Changing a nanobody against a Corynebacterium double-stranded beta-helix domain

The target, a double-stranded beta-helix domain from Corynebacterium: MTERSTAQHTFIPDLTSPKDVEGGRAVPQVKVEANVDGARVVRIAFQPGDVFADHKAPKPILVMGQLGRIEFTVWPGSEAEGTPEIVELTPGTAIHVPAHQLHALRSLGDAPAAATLILLTGE

The starting nanobody, numbered sequentially along its chain: EVQLVESGGGLVQTGDSLRLSCAASGSISGYSDWAWFRQAPGKQRELVARVYSNGDTQYADFAKVRFTISRDTAKQTVYLQMSSLRPEDTAVYYCAVITIFHDYWGQGTQVTVSS

A model of the two together, with the target as the first chain:
């Protein structure tokens, strides 16, 4: 696990690895990988059926697919009202979500999945 | 808004056991990791043990056999059970909560192990 660093560079080696624990509940593994230069980098790793329940971030986020398939749901505001947009995150795709917009992630299919969430603190 | 308060430190003798507690005020996300760190005089702060949001644990090599981290999510409290204490375990022990958005730290509790 990479701790917060004030050094010149930070290498983050483990963004595509599947959920690396056995016997967990149906929630993804959430691990802060780095906290650098206005970005907090978080790996979210899923086994099939795992759900990252509705969330609002205090700052904008970028969420990138890293492994497998993830359903990303985002509502137009801060509550689960209105018509959500639903996209599928896979390796090579990303979605930006403004601060305070409600969103959720759920693994699709029968294989492990992972996403990188980057909290954009604006510094 | 979130504050962490450690308790349970003190002066003990080699071979003794001690249980540290850390309680959080304010709401903590269920996706948070809880951890204990320690810092001895003249040394860098080091991880002792971490419990991940899914219940899995990680221990430093020196702690794997002698220390146990556990969590009571309903009470928003994390514990460190320390057994077979040695003088080299003397340090200030800090509670930490690592959330998606922010790291929270307690003020620390002193553990002193005399020979």
């Amino acid at each position: 696990m990479t701790e917060r660093s004030t050094a010149q560079h930070t290498f983050i080696p483990d963004l595509t690895s599947p959920k690396d624990v056995e016997g967990g509940r149906a929630v993804p593994q959430v691990k802060v990988e780095a906290n650098v230069d206005g970005a907090r980098v978080v790996r979210i790793a899923f086994q099939p059926g795992d759900v990252f329940a509705d969330h609002k971030a205090p700052k904008p986020i970028l969420v990138m697919g890293q492994l497998g398939r993830i359903e990303f749901t985002v509502w137009p505001g801060s509550e689960a009202e209105g018509t959500p947009e639903i996209v599928e995150l896979t390796p090579g795709t990303a979605i930006h979500v403004p601060a305070h917009q409600l969103h959720a992630l759920r693994s699709l299919g029968d294989a492990p999945a992972a996403a990188t969430l980057i909290l954009l603190t604006g510094e | 808004e979130v504050q962490l308060v450690e308790s349970g430190g003190g002066l003990v003798q080699t071979g003794d056991s001690l249980r540290l507690s850390c309680a959080a005020s304010g709401s903590i996300s269920g996706y948070s990791d809880w951890a204990w760190f320690r810092q001895a005089p003249g040394k860098q702060r080091e991880l002792v043990a971490r419990v991940y949001s899914n219940g899995d644990t990680q221990y430093a090599d020196f702690a794997k056999v002698r220390f146990t981290i556990s969590r009571d999510t309903a009470k928003q409290t994390v514990y460190l059970q320390m057994s077979s204490l040695r003088p080299e375990d003397t340090a200030v022990y800090y509670c930490a909560v690592i959330t998606i958005f922010h790291d929270y730290w307690g003020q620390g509790t002193q553990v002193t192990v005399s020979s």

Plausible as they may seem, all the structures and binding effects here were predicted, not measured.

Trial 1. With S53N+H102E in place, the target was predicted to be engaged about as well as by the starting design. The changes lengthened a small polar side chain in the binder's CDR2 and put an acid in CDR3. Neither design settled into a reliable pose, so there were no contacts to compare, and the starting design remained the baseline.

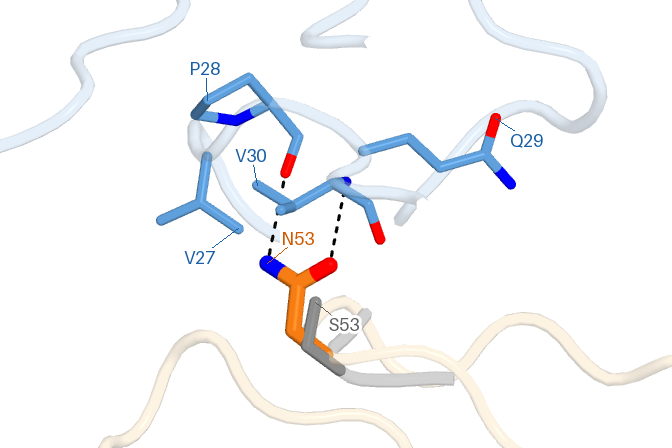
S53N near target Pro28, Gln29 and Val30, with the old side chain gray, the new one orange and target residues blue. The close-ups each come from a single predicted structure, whose polar contacts are dashed; some don't hold up in repeat predictions, and the text doesn't count them.

Trial 2. Carrying S53N+F101V, the nanobody was predicted to be a stronger binder than the baseline. A defined pose emerged. Binder Asn53 hydrogen-bonded to the backbone of target Pro28 and Val30 and rested against Val30, while Val101 in CDR3 met target Pro58 and Leu119. An amide suits exposed backbone, and a compact hydrocarbon suits those nonpolar residues. S53N had not helped alongside H102E, which hints that Val101 mattered, but neither change was tested alone. Both entered the new baseline.

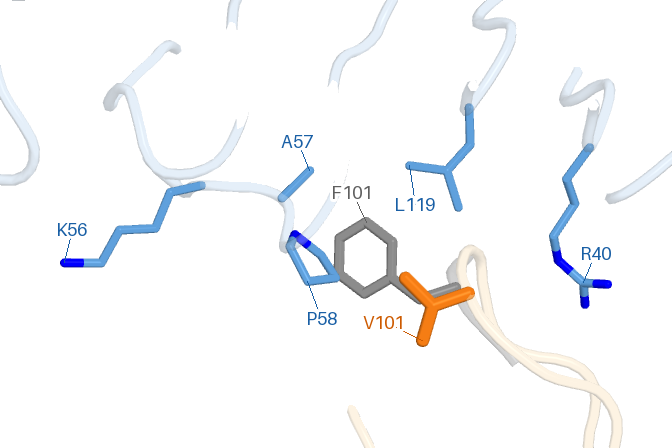
F101V among target Arg40, Ala57, Pro58 and Leu119.

Trial 3. When Y52D+V101K was made, the binder was predicted to bind far worse, and the pair was dropped. In the baseline, Tyr52 in CDR2 lay against Gln29 and Lys31 on a target strand, and Val101 against Pro58 and Leu119. The variant had no dependable pose. Replacing a broad ring and a nonpolar side chain with charges probably removed useful packing, even though an acid near target Lys31 might look attractive.

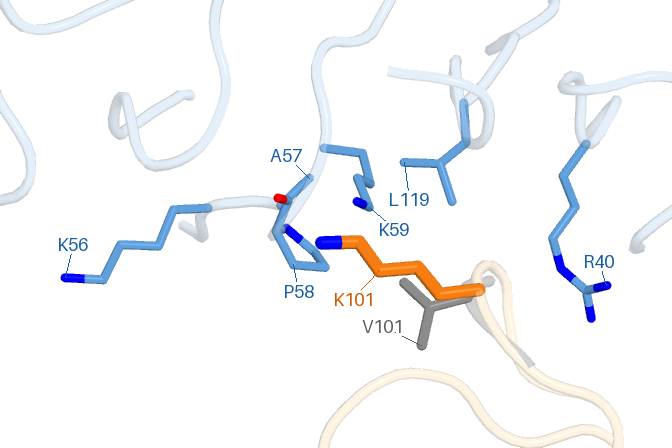
V101K laid onto the earlier design's pose, near target Arg40, Pro58 and Leu119.

Trial 4. H102G+D103N left the nanobody a much weaker binder in the prediction. Both CDR3 residues had held target Arg40, His102 through a backbone hydrogen bond and Asp103 through a salt bridge. Asparagine keeps aspartate's shape without its charge, and glycine makes a loop more flexible. Either could have cost the variant its well-defined pose. The baseline stood.

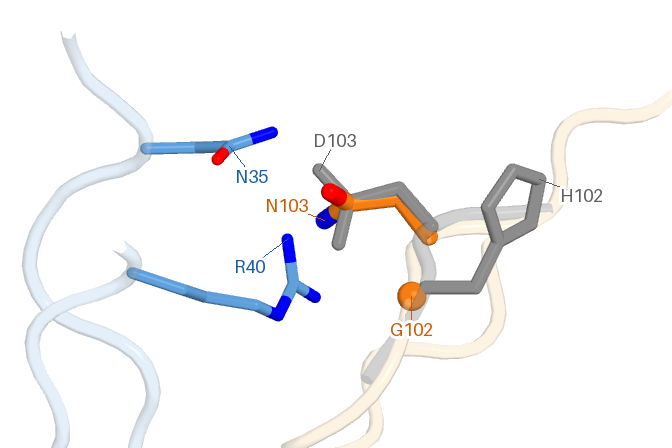
H102G+D103N laid onto the earlier design's pose, with target Asn35 and Arg40.

Trial 5. Judged against the baseline, the Y31E+D103S variant's modelled hold was far looser. Binder Tyr31 in CDR1 had leaned on target Phe52, an aromatic pairing that glutamate cannot reproduce, and serine could not replace the salt bridge from binder Asp103 to target Arg40. No trustworthy pose remained to show which loss mattered more, and neither change was kept.

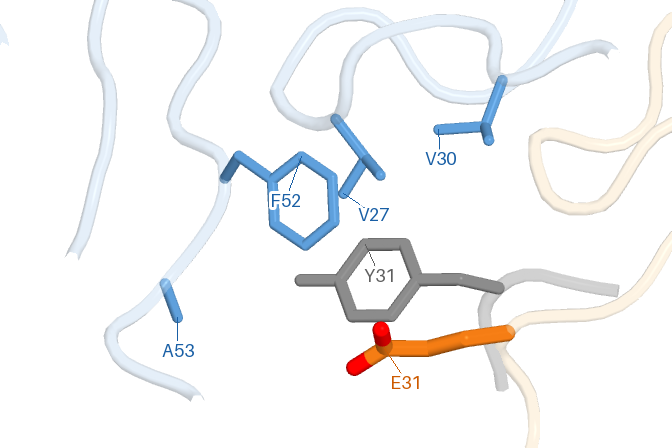
Y31E laid onto the earlier design's pose, near target Val30, Phe52 and Ala53.

Trial 6. The binder was altered by I28V+Q58E, and its predicted grip tightened greatly. Neither position 28 in CDR1 nor position 58 in CDR2 touched the target steadily, before or after. The new contacts came from binder Asp56, which now lay against target Glu22 and hydrogen-bonded to its backbone, despite bringing two negative charges close. The changes may have shifted how the loops sat, but the contacts do not reveal how. Both were carried into the new baseline.

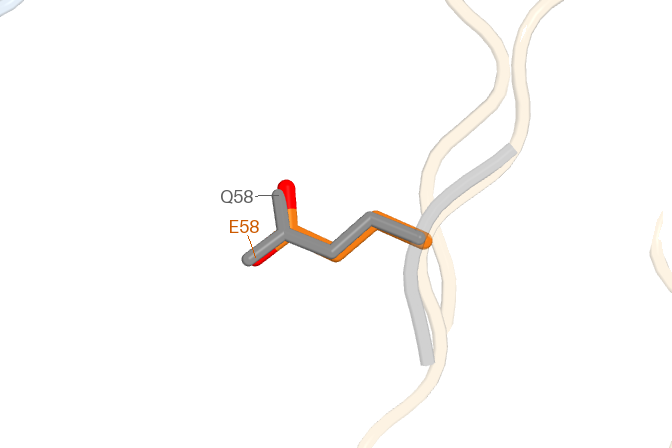
Q58E, with no target residue close enough to be drawn.

Trial 7. With V101K+H102G in place, the target was engaged far less well in the model, and the baseline stayed. Binder Lys101 still reached target Pro58 but gave up valine's contact with Leu119, suggesting a poor fit for a long, charged side chain. Binder Gly102 only grazed target Arg40, where histidine had made a backbone hydrogen bond. Over in CDR2, Asp56 also lost its packing and hydrogen bond with target Glu22.

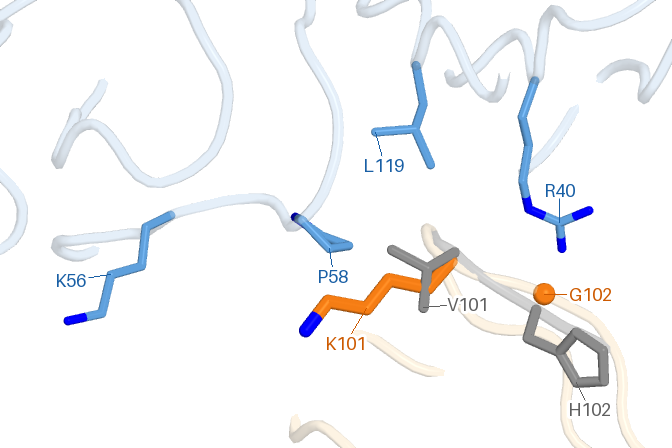
V101K+H102G with target Arg40, Lys56, Pro58 and Leu119.

Trial 8. Carrying T99E+H102G, the nanobody was expected to be a far weaker binder than the baseline. Both CDR3 positions kept their backbone hydrogen bonds to target Arg40, and the new glutamate gained no salt bridge. The visible loss was again binder Asp56's hold on target Glu22. The local contacts do not explain the drop, though the original side chains may have helped shape the loop. The pair was set aside.

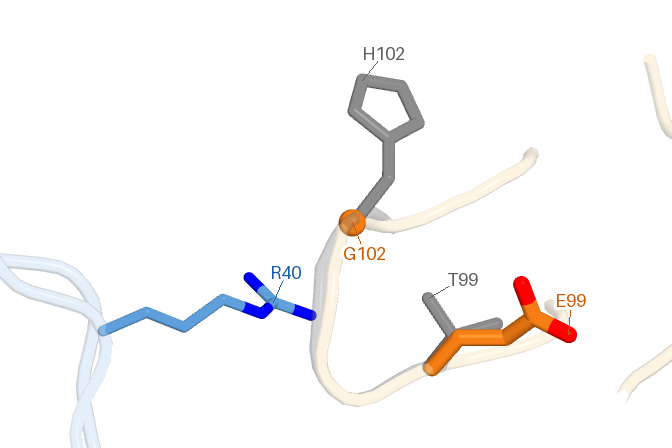
T99E+H102G beside target Arg40.

Trial 9. When V101P+D103P was made, predicted binding became far worse, so the baseline was retained. Binder Val101 had covered target Pro58 and Leu119, and Asp103 had paired with target Arg40; now the pose was uncertain. Proline restricts the backbone and lacks an amide hydrogen, so two of them may have distorted CDR3, besides removing its acid.

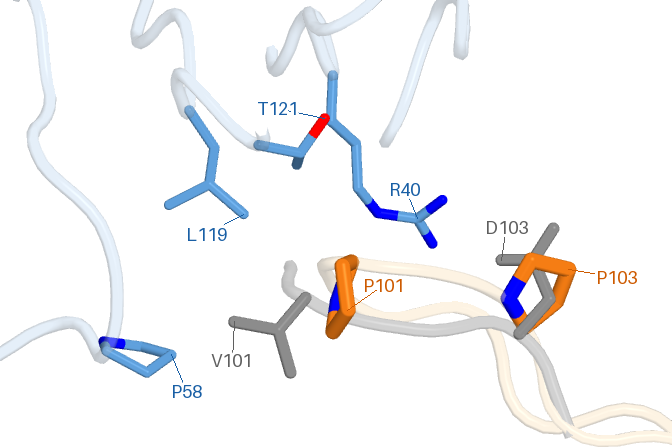
V101P+D103P laid onto the earlier design's pose, near target Arg40, Pro58 and Leu119.

Trial 10. Y52S+V101Y left a far weaker predicted binder and was not kept. Binder Ser52 touched target Gln29 but, unlike tyrosine, not Lys31. Binder Tyr101 added target Ala57 to valine's partners, Pro58 and Leu119, and Tyr31 picked up target Pro28. However, binder Asn53 stopped resting on target Val30, and Asp56 lost its hydrogen bond to target Glu22. The extra contacts apparently could not make up for a less well seated CDR2.

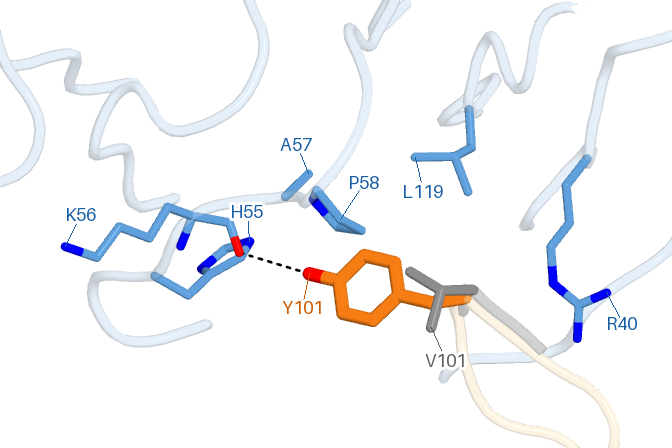
V101Y among target Arg40, Ala57, Pro58 and Leu119.

Trial 11. Against the baseline, the N54L+T99W variant's computed hold was much looser. Binder Asn54 in CDR2 had touched target Gln29, and Thr99 had bonded to target Arg40 through its backbone. Both replacements were more hydrophobic, and tryptophan far bulkier, which may have disturbed these polar surroundings. No reliable pose was found to confirm that, and the pair was discarded.

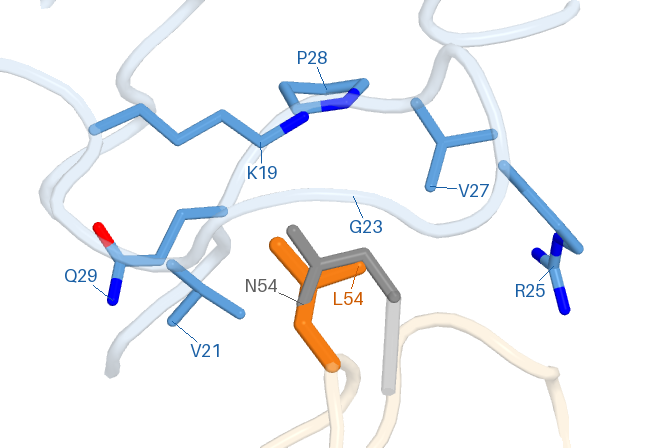
N54L near target Val21, Arg25, Pro28 and Gln29.

Trial 12. The binder was altered by N54G+I100L, which sharply loosened its predicted grip. Ile100 in CDR3 had nestled among target Val30, Val42 and Phe52 while its backbone bonded to Arg40. Leucine is the same size but branches farther from the backbone, so it may have fitted this hydrophobic patch poorly. Glycine also removed the side chain with which binder Asn54 could meet target Gln29. The pose became unclear, and the baseline stood.

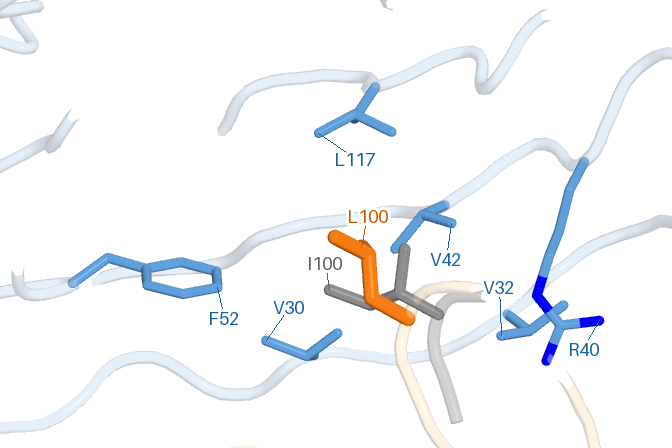
I100L among target Val30, Arg40, Val42 and Phe52.

Trial 13. With D56Q+D103S in place, the target was predicted to be engaged far worse than by the baseline, which was kept. Binder Asp56 had lain against target Val21 and Glu22, bonding to Gln29 and the backbone of Glu22 and Gly23. Gln56 removed the like-charge pairing and bonded to target Val21, Gly23 and Gln29, but left Glu22, while binder Asn54 gained a contact with target Gly24. Binder Ser103 offered target Arg40 only a hydrogen bond in place of a salt bridge. Any relief from repulsion seems to have been outweighed.

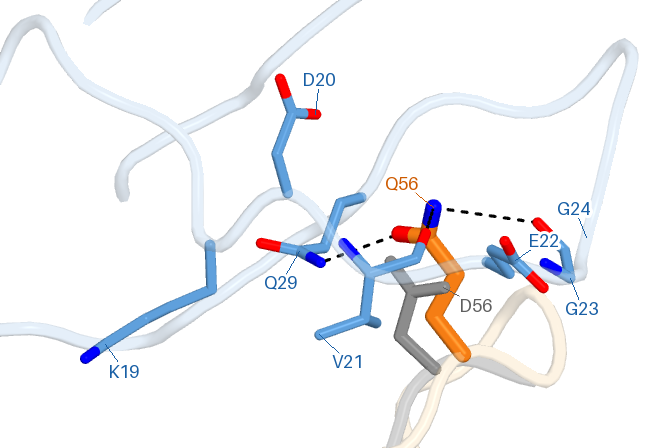
D56Q beside target Val21, Glu22, Gly23 and Gln29.

Trial 14. Carrying T99D+H102G, the nanobody was a far weaker binder in the model, and the changes were dropped. As in trial 8, both backbone hydrogen bonds to target Arg40 survived, the added acid formed no salt bridge, and binder Asp56 let go of target Glu22. H102G was common to both trials and is a suspect, but it was never made alone.

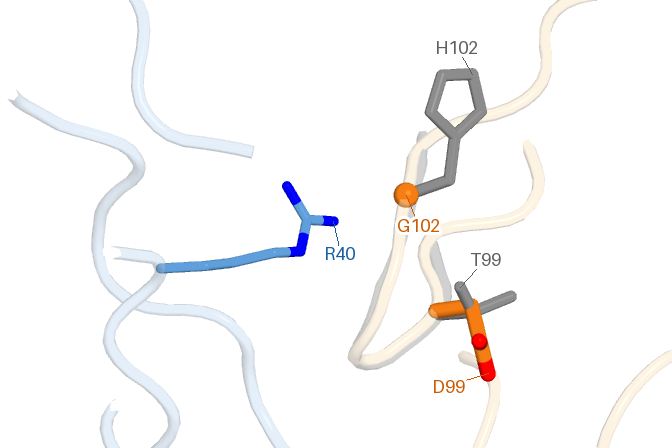
T99D+H102G beside target Arg40.

Trial 15. When I100L+D103K was made, the binder was expected to bind far worse, and the baseline did not move. Leucine again reshaped the side chain that had met target Val30, Val42 and Phe52. Lysine reversed the charge that had paired with target Arg40, plausibly turning attraction into repulsion. The variant found no convincing pose.

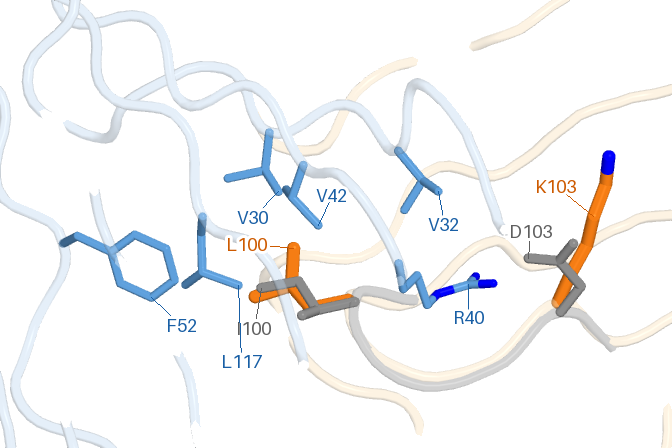
I100L+D103K laid onto the earlier design's pose, with target Val30, Arg40, Val42 and Phe52.

Trial 16. Y52L+T99R left the nanobody a much weaker predicted binder, without a settled pose, and was not adopted. Leucine lacked the flat ring that binder Tyr52 had spread over target Gln29 and Lys31. Arginine added a positive charge at a position whose backbone had bonded to the positive target Arg40. Either could have contributed.

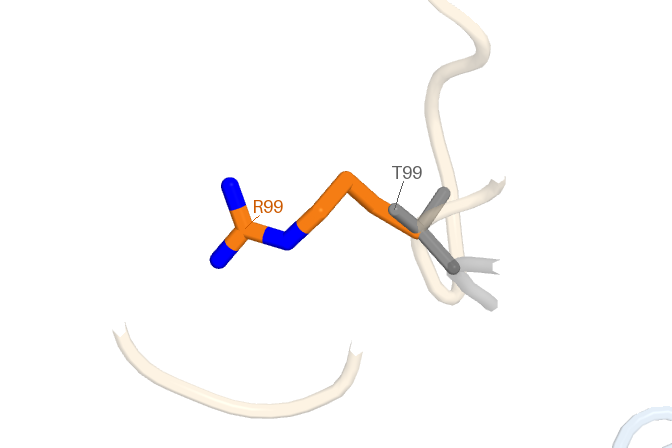
T99R, with no target residue near enough to be drawn.

Trial 17. Judged against the baseline, the Y52D+D56G variant's predicted hold was far looser, and it was set aside. Binder Asp52 hydrogen-bonded to target Gln29 but no longer covered Lys31. Binder Gly56 merely brushed target Val21, giving up all of aspartate's hydrogen bonds. Binder Tyr31, Arg50 and Asn54 found new contacts with target Pro28, Lys31 and Val21, respectively, while Asn53 and Asn54 lost their packing against target Val30 and Gln29. This rearrangement seems to have been a poor substitute.

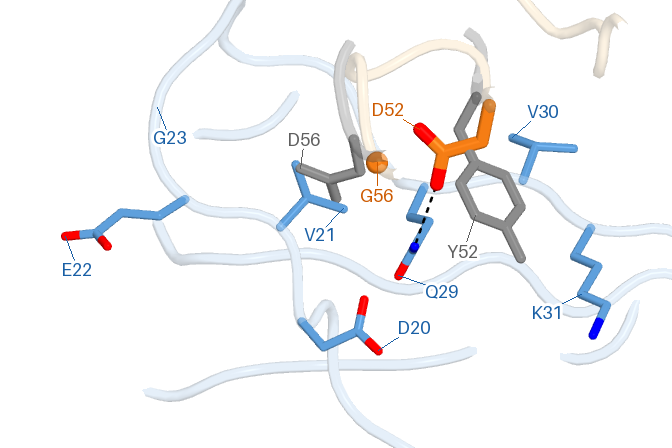
Y52D+D56G with target Val21, Glu22, Gln29 and Lys31.

Trial 18. The binder was altered by I98V+I100Y, and its modelled grip loosened greatly. In CDR3, Val98 still touched target Val32, as isoleucine had. Binder Tyr100 kept target Arg40, Val42 and Phe52, added His55, Ala57 and Leu117, and hydrogen-bonded to His55, but left Val30. Binder Asp56 lost its packing against target Glu22 and its bond to Gly23. The larger ring may have shifted the whole binder. The baseline stayed.

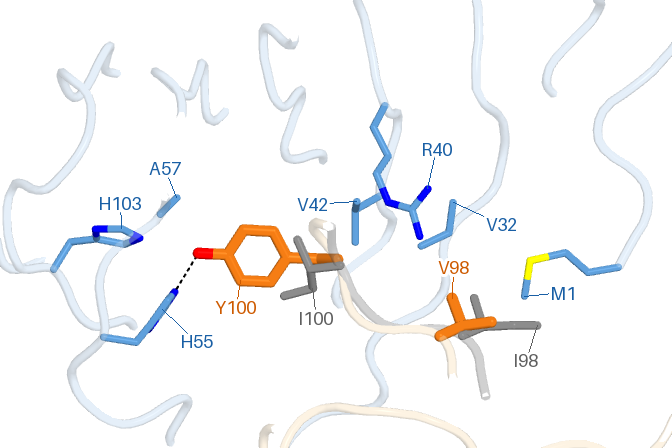
I98V+I100Y among target Val32, Arg40, Val42, His55 and Ala57.

The best design overall came from trial 6 and carried I28V+S53N+Q58E+F101V. It was predicted to bind far better than the start, with moderate confidence in its interface.

Its sequence: EVQLVESGGGLVQTGDSLRLSCAASGSVSGYSDWAWFRQAPGKQRELVARVYNNGDTEYADFAKVRFTISRDTAKQTVYLQMSSLRPEDTAVYYCAVITIVHDYWGQGTQVTVSS

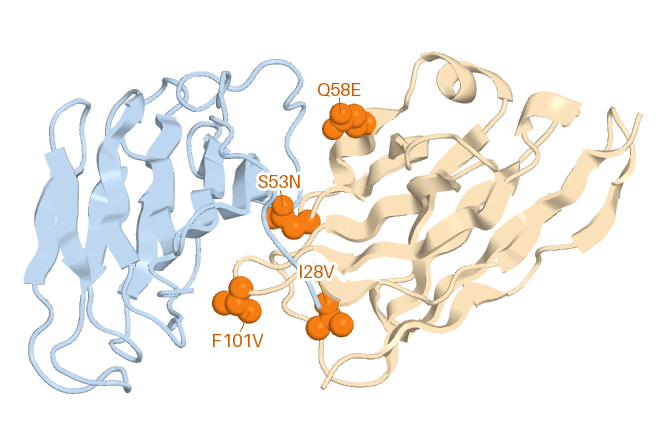
The whole final complex, with the target pale blue, the binder pale orange and side chains that differ from the start as orange spheres.

The predictions favored a CDR3 combining compact hydrophobic side chains with an acid. Binder Ile98 met target Val32, Ile100 met Val30, Val42 and Phe52, and Val101 met Pro58 and Leu119. Target Arg40 was held by the backbone of binder Thr99, Ile100 and His102 and by the charge of Asp103.

Elsewhere they favored aromatic rings for covering surface and short polar side chains for reaching backbone. Binder Tyr31 lay against target Val30 and Phe52 and bonded to the backbone of Ala53, while Tyr52 covered Gln29 and Lys31. Binder Asn53 bonded to target Pro28 and Val30, Asn54 touched Gln29, and Asp56 held the Val21 to Gly23 loop. Binder Val28 and Glu58 were favored as a pair without steady contacts of their own. Two like-charge pairings remained, binder Asp56 with target Glu22 and framework Arg71 with target Arg25.

The predictions disfavored variants that removed either tyrosine or the acid at 103, reshaped Ile100, put lysine, proline or tyrosine at 101, placed glycine at 102, or replaced Asn54, Asp56 or Thr99. Because changes always came in pairs, each of these preferences is an inference. Extra contacts were no guarantee of improvement, and the favored design kept CDR3 on target Arg40 and CDR2 on the Glu22 loop at the same time.